Target, small nuclear ribonucleoprotein Sm D2 from Parabasalia: MTEDPQPEDSMEPSEMTNLQTGPMAPIVKAVYDKEPLLIALRSNRKLYGYIKAVDRHWNMILEHVIEITPTPAKPGQPAAAPIQRRINRLFLRGDNVICIYPNPKPIENSA

Starting design, a 63-residue minibinder: SEEEKEEEFKELYNRLLKYVKEAQKNGMGVYPALGGIAVYIKPNASDEEVEEAIKELVKRYLQ

Predicted complex (target, then binder):
């Protein structure tokens, strides 16, 4: 009967409320709604996953992450398929974020 | 130096523009976000709106 699915002290309710009134409001809403996001990094990789916690500096704890790394094309050859890597839980420093995509296309969980 | 800042401006601007245009081709909005500064760009934003929003974001980040 007790519903205590709270984050393991990784995100306080007051911290979420403060972030809901700024430029991070749509991101905070995705955390609350448990929707996945696609996050482009400065390192030219993308992360598809679920935000467990986020702070005002965009530091994030992500879960069920698929890391997407592009494969560089060689001159005169087509680009190879990007590399996908599954990461159960990931801490992401906010200064690595360059772009966030809400409502990304689902990535199949077919292993 | 000022040359390094201009080079970083061009790199960030062009990369963000690429990502926004990719999202728009898929009918999606997107949040360019740098250093805790973010802006939402609608899926149907005009080219002028997109370019201005990205320029402003990168300028604020690099100042």
């Amino acid at each position: 009967m007790t519903e205590d699915p709270q984050p393991e002290d990784s995100m306080e309710p007051s911290e979420m409320t403060n972030l809901q009134t700024g430029p991070m409001a749509p991101i905070v809403k995705a955390v609350y709604d448990k929707e996945p996001l696609l996050i482009a990094l400065r390192s030219n990789r993308k992360l598809y996953g679920y935000i467990k916690a986020v702070d005002r500096h965009w530091n994030m704890i992500l879960e069920h992450v698929i890391e997407i790394t592009p494969t560089p094309a060689k001159p005169g050859q087509p680009a190879a398929a990007p590399i996908q890597r599954r990461i159960n839980r990931l801490f992401l420093r906010g200064d690595n974020v360059i772009c966030i995509y809400p409502n990304p296309k689902p990535i199949e969980n077919s292993a | 130096s000022e040359e390094e800042k201009e080079e970083e401006f061009k790199e960030l601007y062009n990369r963000l523009l690429k990502y926004v245009k990719e999202a728009q081709k898929n009918g999606m909005g997107v949040y360019p976000a740098l250093g805790g500064i973010a802006v939402y760009i609608k899926p149907n934003a005009s080219d002028e709106e997109v370019e201005e929003a990205i320029k402003e974001l990168v300028k604020r980040y690099l100042q």

The site centers on a target strand containing I98 to Y101, flanked by R42, W58 and a helix bearing P26. The binder pairs its first strand with this one and lays its first helix alongside. Nothing here was measured: all structures and effects on binding are a model's predictions.

Each trial is compared with the parent sequence, the best design so far, and its swaps carry forward only if it ranks higher. Residues belong to the binder unless marked as the target's.

## Trial 1

Problem: What do R15Y and N26Y do?

Solution: The variant ranks far lower, with no reliable pose. Both positions lie in the first helix, where R15 hydrogen-bonds to the backbone of target L41 and R42, and N26 touches target K105. Bulky rings may fit these polar surroundings poorly.

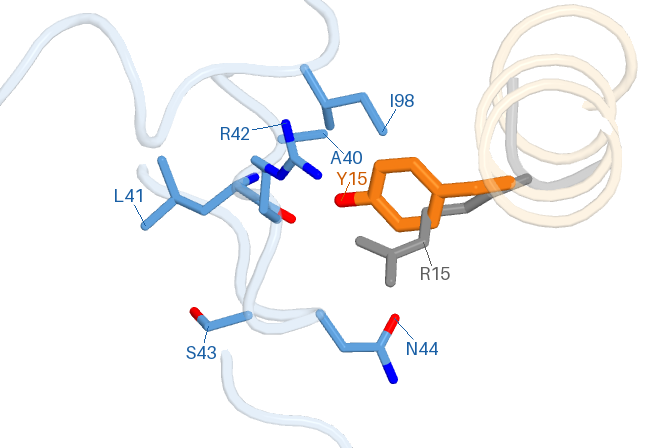
R15Y is overlaid on the parent pose near target L41 and R42, with the old side chain gray, the new orange and target residues blue. Here and below, any dashes link polar atoms that lie close in one sampled model; the description keeps to bonds found in a majority of the models.

## Trial 2

Problem: How do P32A and L34M fare in the first strand?

Solution: They are predicted to be deleterious, and the binding mode becomes uncertain. P32 only grazes the target, while L34 rests on target I98. Losing proline's rigidity or leucine's shape could unsettle the strand.

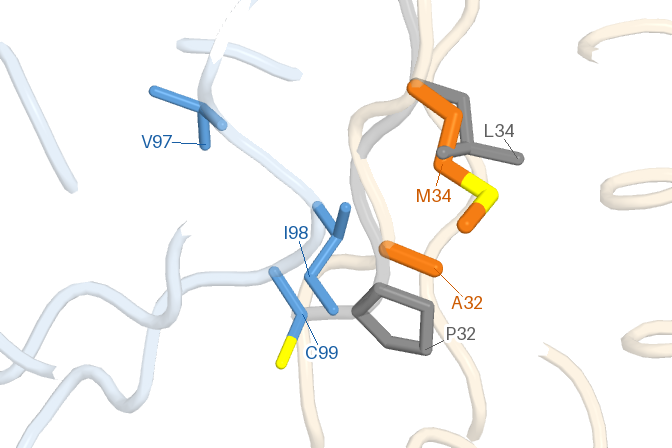
P32A and L34M appear beside target V97, I98 and C99.

## Trial 3

Problem: What follows from R15F, Y19A and Y61V?

Solution: By the model, binding is much less likely, and no convincing pose remains. Y19 covers target A40, K46, C99 and Y101, a surface alanine cannot span. The swaps also remove the groups that hydrogen-bond to target R42 from R15 and from Y61 in the second helix.

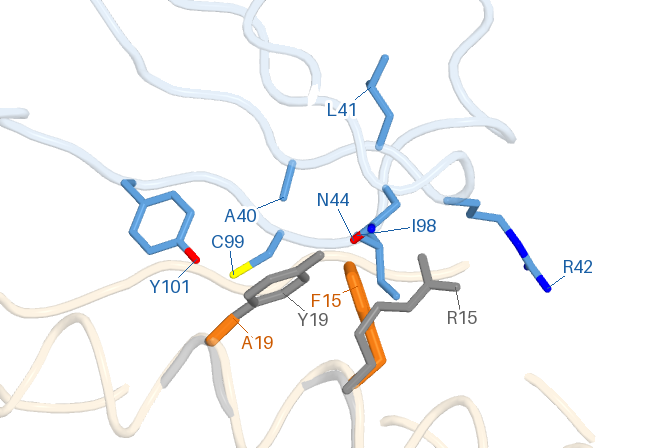
Y19A and R15F are overlaid on the parent pose near target A40, R42 and Y101.

## Trial 4

Problem: Do A23G and Y31K help?

Solution: The pair ranks lower and cannot be placed confidently. A23 meets target Y101 from the first helix, and Y31 meets target P26, I100 and P102 from the first strand. Glycine may loosen the helix, while lysine brings charge to a nonpolar patch.

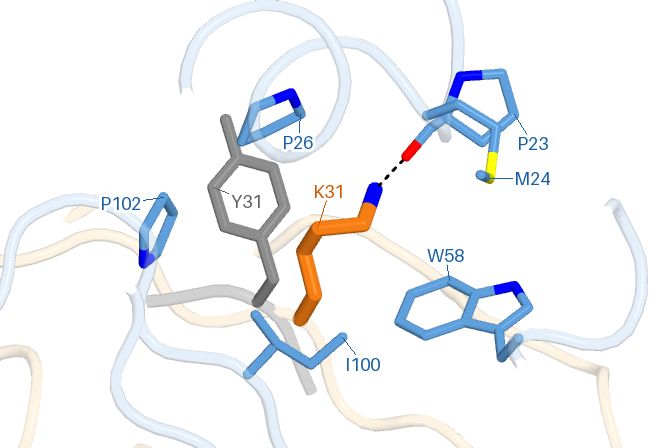
Y31K is shown with target P26, I100 and P102.

## Trial 5

Problem: What is the effect of R15I with P32F?

Solution: The prediction is strongly deleterious, with the pose unresolved. Isoleucine cannot make R15's side-chain hydrogen bonds, and phenylalanine adds bulk where P32 hardly reaches the target. Either could be responsible.

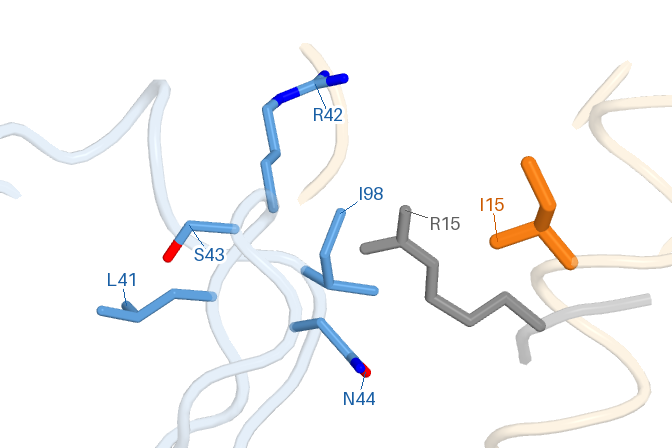
R15I is shown near target L41, R42 and N44.

## Trial 6

Problem: How do L34F, A38S and Y61I compare with the parent sequence?

Solution: They rank far lower, without a dependable pose. Phenylalanine may crowd target I98, and isoleucine cannot reproduce Y61's hydrogen bond to target R42. Serine adds polarity where A38, in the second strand, touches target W58.

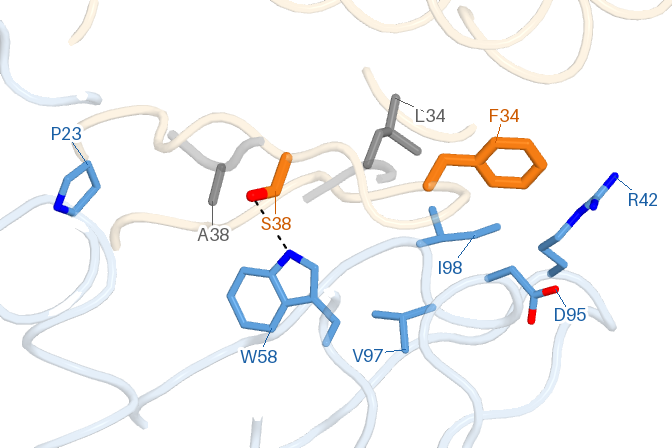
L34F and A38S appear near target W58 and I98.

## Trial 7

Problem: What happens with L12V, R15F and Y19F in the first helix?

Solution: Binding becomes far less likely by the model, which settles on no clear pose. L12 makes little contact, but the other swaps remove R15's hydrogen-bonding group and the Y19 hydroxyl that bonds to target N44. Stripping both polar groups may be costly.

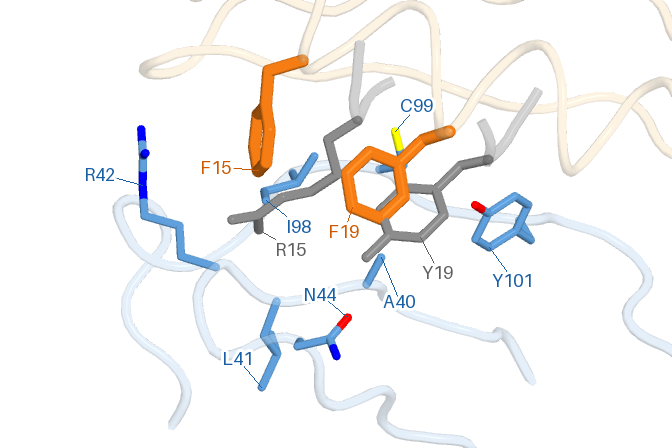
Y19F and R15F are shown with target R42, N44 and Y101.

## Trial 8

Problem: Where does N26Y with Y31L rank?

Solution: It ranks lower, and its placement is uncertain. Leucine keeps position 31 nonpolar but may have the wrong shape for target P26 and P102. The ring replacing N26 near target K105 could also be at fault.

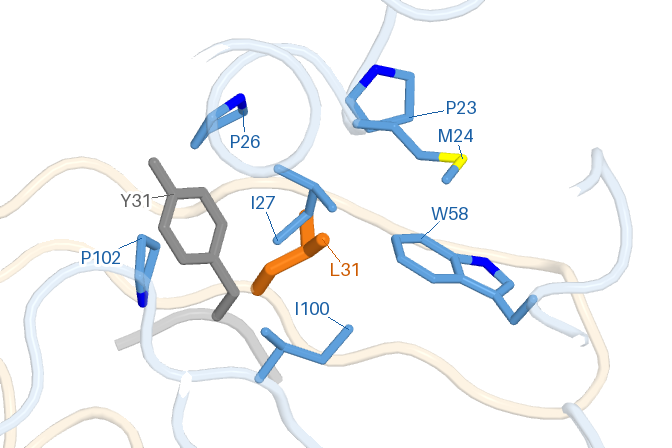
Y31L appears beside target P26, I100 and P102.

## Trial 9

Problem: What do L16P, A23E and A38Q do together?

Solution: They are predicted to be highly deleterious and yield no trustworthy pose. Proline probably disrupts the helix where L16 meets target I98. The other swaps put longer, polar side chains where alanines touch target Y101 and W58.

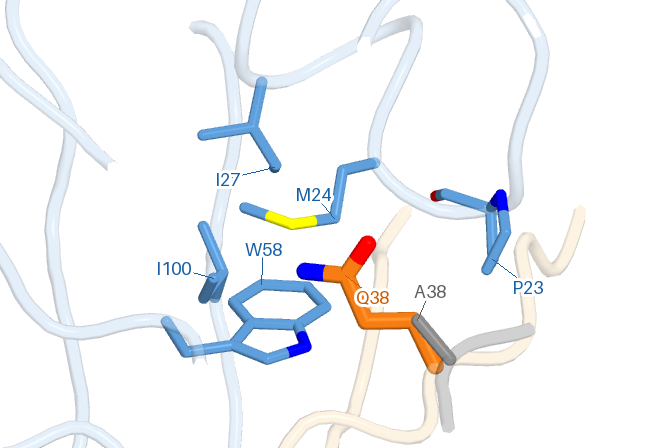
A38Q is overlaid on the parent pose near target W58 and I100.

## Trial 10

Problem: How does the binder respond to E8K, R15H and A38L?

Solution: The set is predicted to be neutral, so the starting design remains the parent sequence. E8's salt bridge to target R42 disappears, as do R15's contacts and L34's packing on target I98. L38 touches both target W58 and I100, and A33 gains target V97, which may compensate. Arginine at 15 thus appears replaceable in this combination.

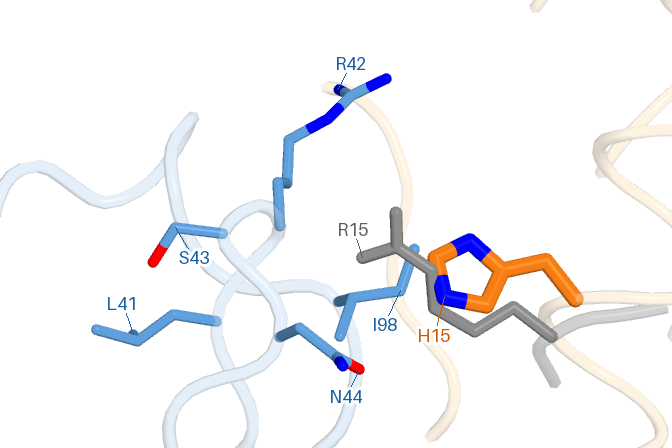
R15H is shown near target L41, R42 and N44.

## Trial 11

Problem: What comes of G29E and Y31I in the first strand?

Solution: The variant ranks far higher and becomes the parent sequence. Where glycine only brushed target P102, E29 packs against it and hydrogen-bonds to target N103. I31 keeps the backbone bond to target I100 and touches target P26 and P102, trading packing on target I100 for target I27. Elsewhere, M28 gains target K105 and Y19 loses target Y101. Isoleucine's branch near the backbone favors strands, which may help, but neither swap is tested alone.

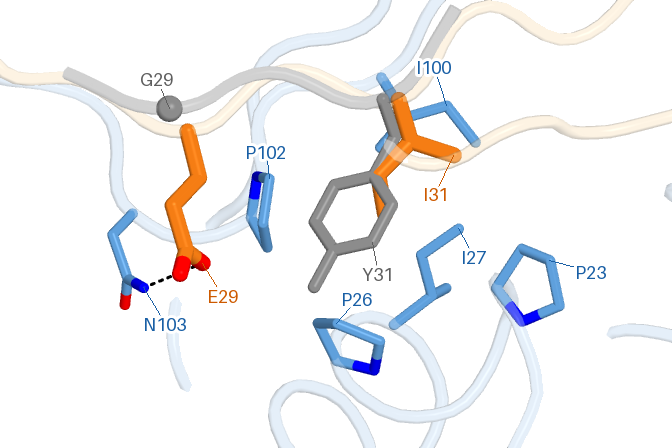
Y31I and G29E appear with target P26, I27, P102 and N103.

## Trial 12

Problem: What do E8Q and I31V change?

Solution: The ranking barely moves. Q8 gives up the salt bridge to target R42. V31 loses target P26 but holds target I27, P102 and the backbone bond to target I100. The salt bridge looks dispensable, and valine, branched like isoleucine, seems adequate here.

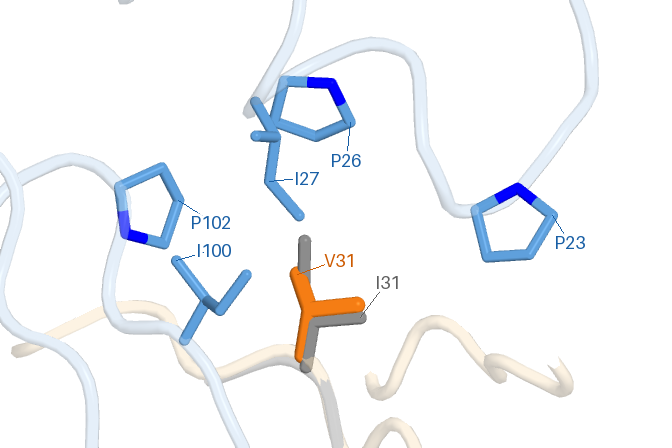
I31V is shown with target P26, I27 and P102.

## Trial 13

Problem: How do M28I and E29V fare?

Solution: By the model, the variant is much less likely to bind. M28 reaches target Y101, P104 and K105, whereas I28 touches only the first. V29 still meets target P102 but cannot bond to target N103. R15 also takes over Y19's hydrogen bond to target N44. The shorter side chains probably hold the target's loop less well.

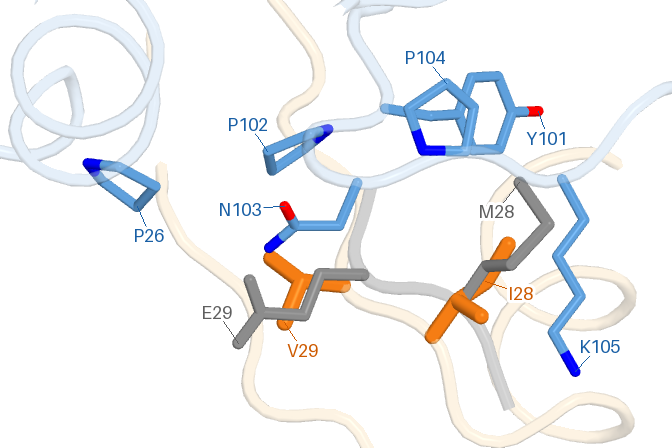
E29V and M28I appear beside target Y101 through K105.

## Trial 14

Problem: What is the effect of L12Y with V30I?

Solution: The predicted effect is neutral. Y12 packs against target R42 and I98, which leucine only skimmed, and hydrogen-bonds to that arginine, but E8's salt bridge is lost. One interaction may simply replace another. I30 touches target C99 and Y101, just as valine does.

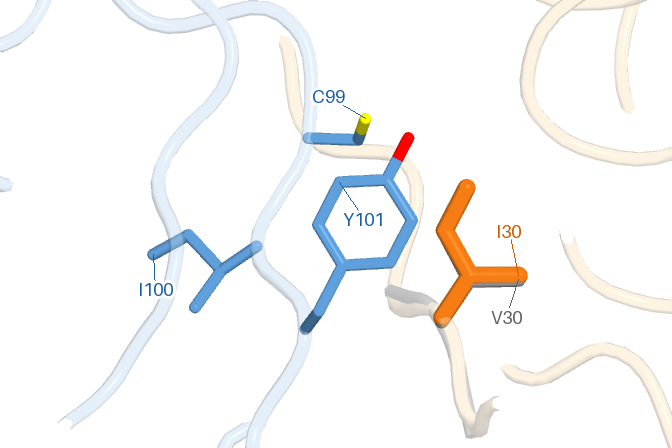
V30I is shown with target C99, I100 and Y101.

## Trial 15

Problem: What happens when E29V is combined with I31V?

Solution: The pair ranks far lower, leaving no credible pose. Both swaps shorten side chains that contact target P102, and valine cannot make E29's bond to target N103. Since I31V is tolerated in trial 12, E29V is the likelier cause.

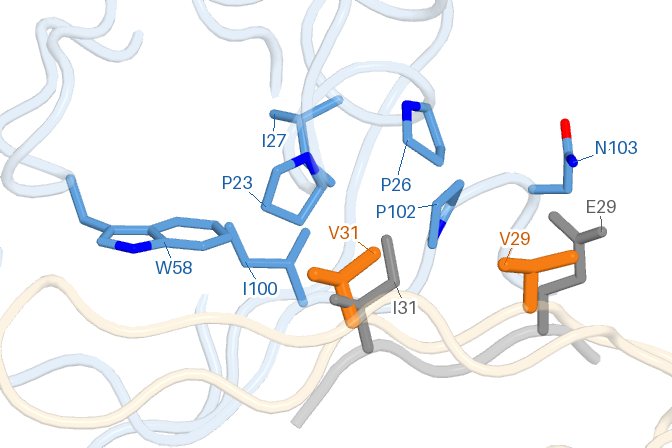
I31V and E29V appear near target I27, P102 and N103.

## Trial 16

Problem: How do K25E, E29G and I31Y compare with the parent sequence?

Solution: They are predicted to be strongly deleterious. Helix position 25 makes no lasting contact either way, and the other swaps undo trial 11. G29 loses target N103 and most contact with target P102, Y31 exchanges target I27 for I100, and M28 slips off target Y101 and K105. This supports the value of E29 and I31 together.

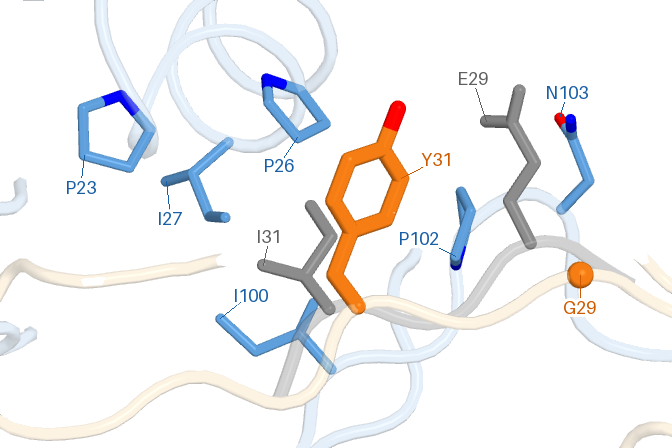
I31Y and E29G are shown with target I27, P102 and N103.

## Trial 17

Problem: What follows from E8Q, L34E and G36V?

Solution: The variant ranks about level with the parent sequence. E34 leaves target I98 and takes over E8's salt bridge to target R42, while V36, in a loop, reaches target H57. E22 pairs with target K46, and E29 packs against target N103. Offsetting these gains, perhaps, L16 loses target I98, and R15 loses its backbone bonds while lying near the like-charged target R42.

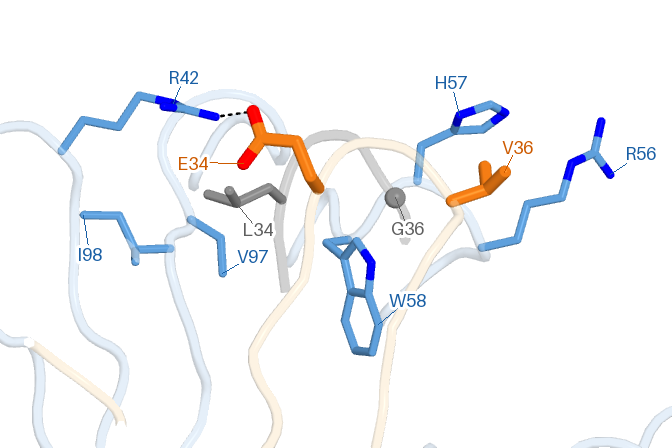
L34E and G36V appear near target R42, H57 and I98.

## Trial 18

Problem: What do V30I, A33I and I37L do in the strands?

Solution: They are predicted to be beneficial and are carried forward. I33 keeps alanine's contact with target W58 and backbone bond to target I98, and adds packing on target V97 and I100. I30 keeps the same partners, and position 37 still has no steady contact. Filling the nonpolar patch at 33 is the likeliest explanation, though that swap is not isolated. The gain comes despite losing E8's salt bridge, Y19's contact with target K46 and E29's bond to target N103.

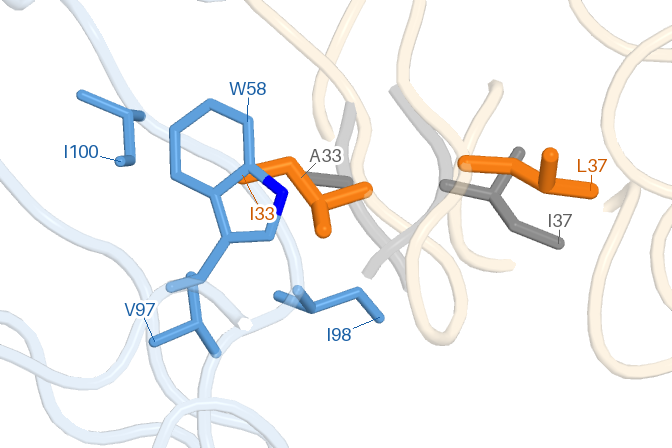
A33I and I37L are shown with target W58, V97 and I100.

## What the target wants

The best design carries G29E, V30I, Y31I, A33I and I37L. It ranks far higher than the start, and its predicted interface is confident.

Final sequence: SEEEKEEEFKELYNRLLKYVKEAQKNGMEIIPILGGLAVYIKPNASDEEVEEAIKELVKRYLQ

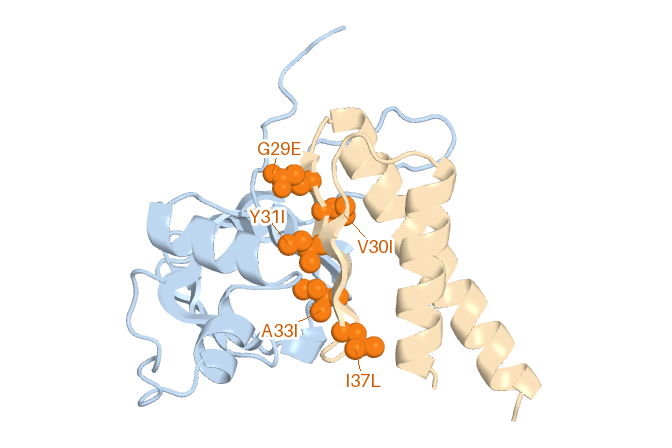
The final complex shows the target in pale blue, the binder in pale orange and the changed side chains as orange spheres.

The predictions favor a binder strand whose positions 31 and 33 pair with the backbone of target I100 and I98. Branched nonpolar side chains suit it: isoleucine or valine at 30 against target C99 and Y101, the same at 31 against target I27 and P102, and isoleucine at 33 against target W58, V97 and I100. Long side chains, M28 and E29, suit the target loop from P102 to K105, even without a hydrogen bond to target N103.

Around this strand, the favored design keeps L16, Y19 and A23 on the target's strand surface, R15 beside target R42, and a nonpolar residue at 38 on target W58. The E8 salt bridge appears optional.

The predictions argue against valine or glycine at 29, lysine or leucine at 31, large hydrophobic residues at 15, polar residues at 38 and proline within the first helix. These cautions all come from combined swaps, so each is an inference.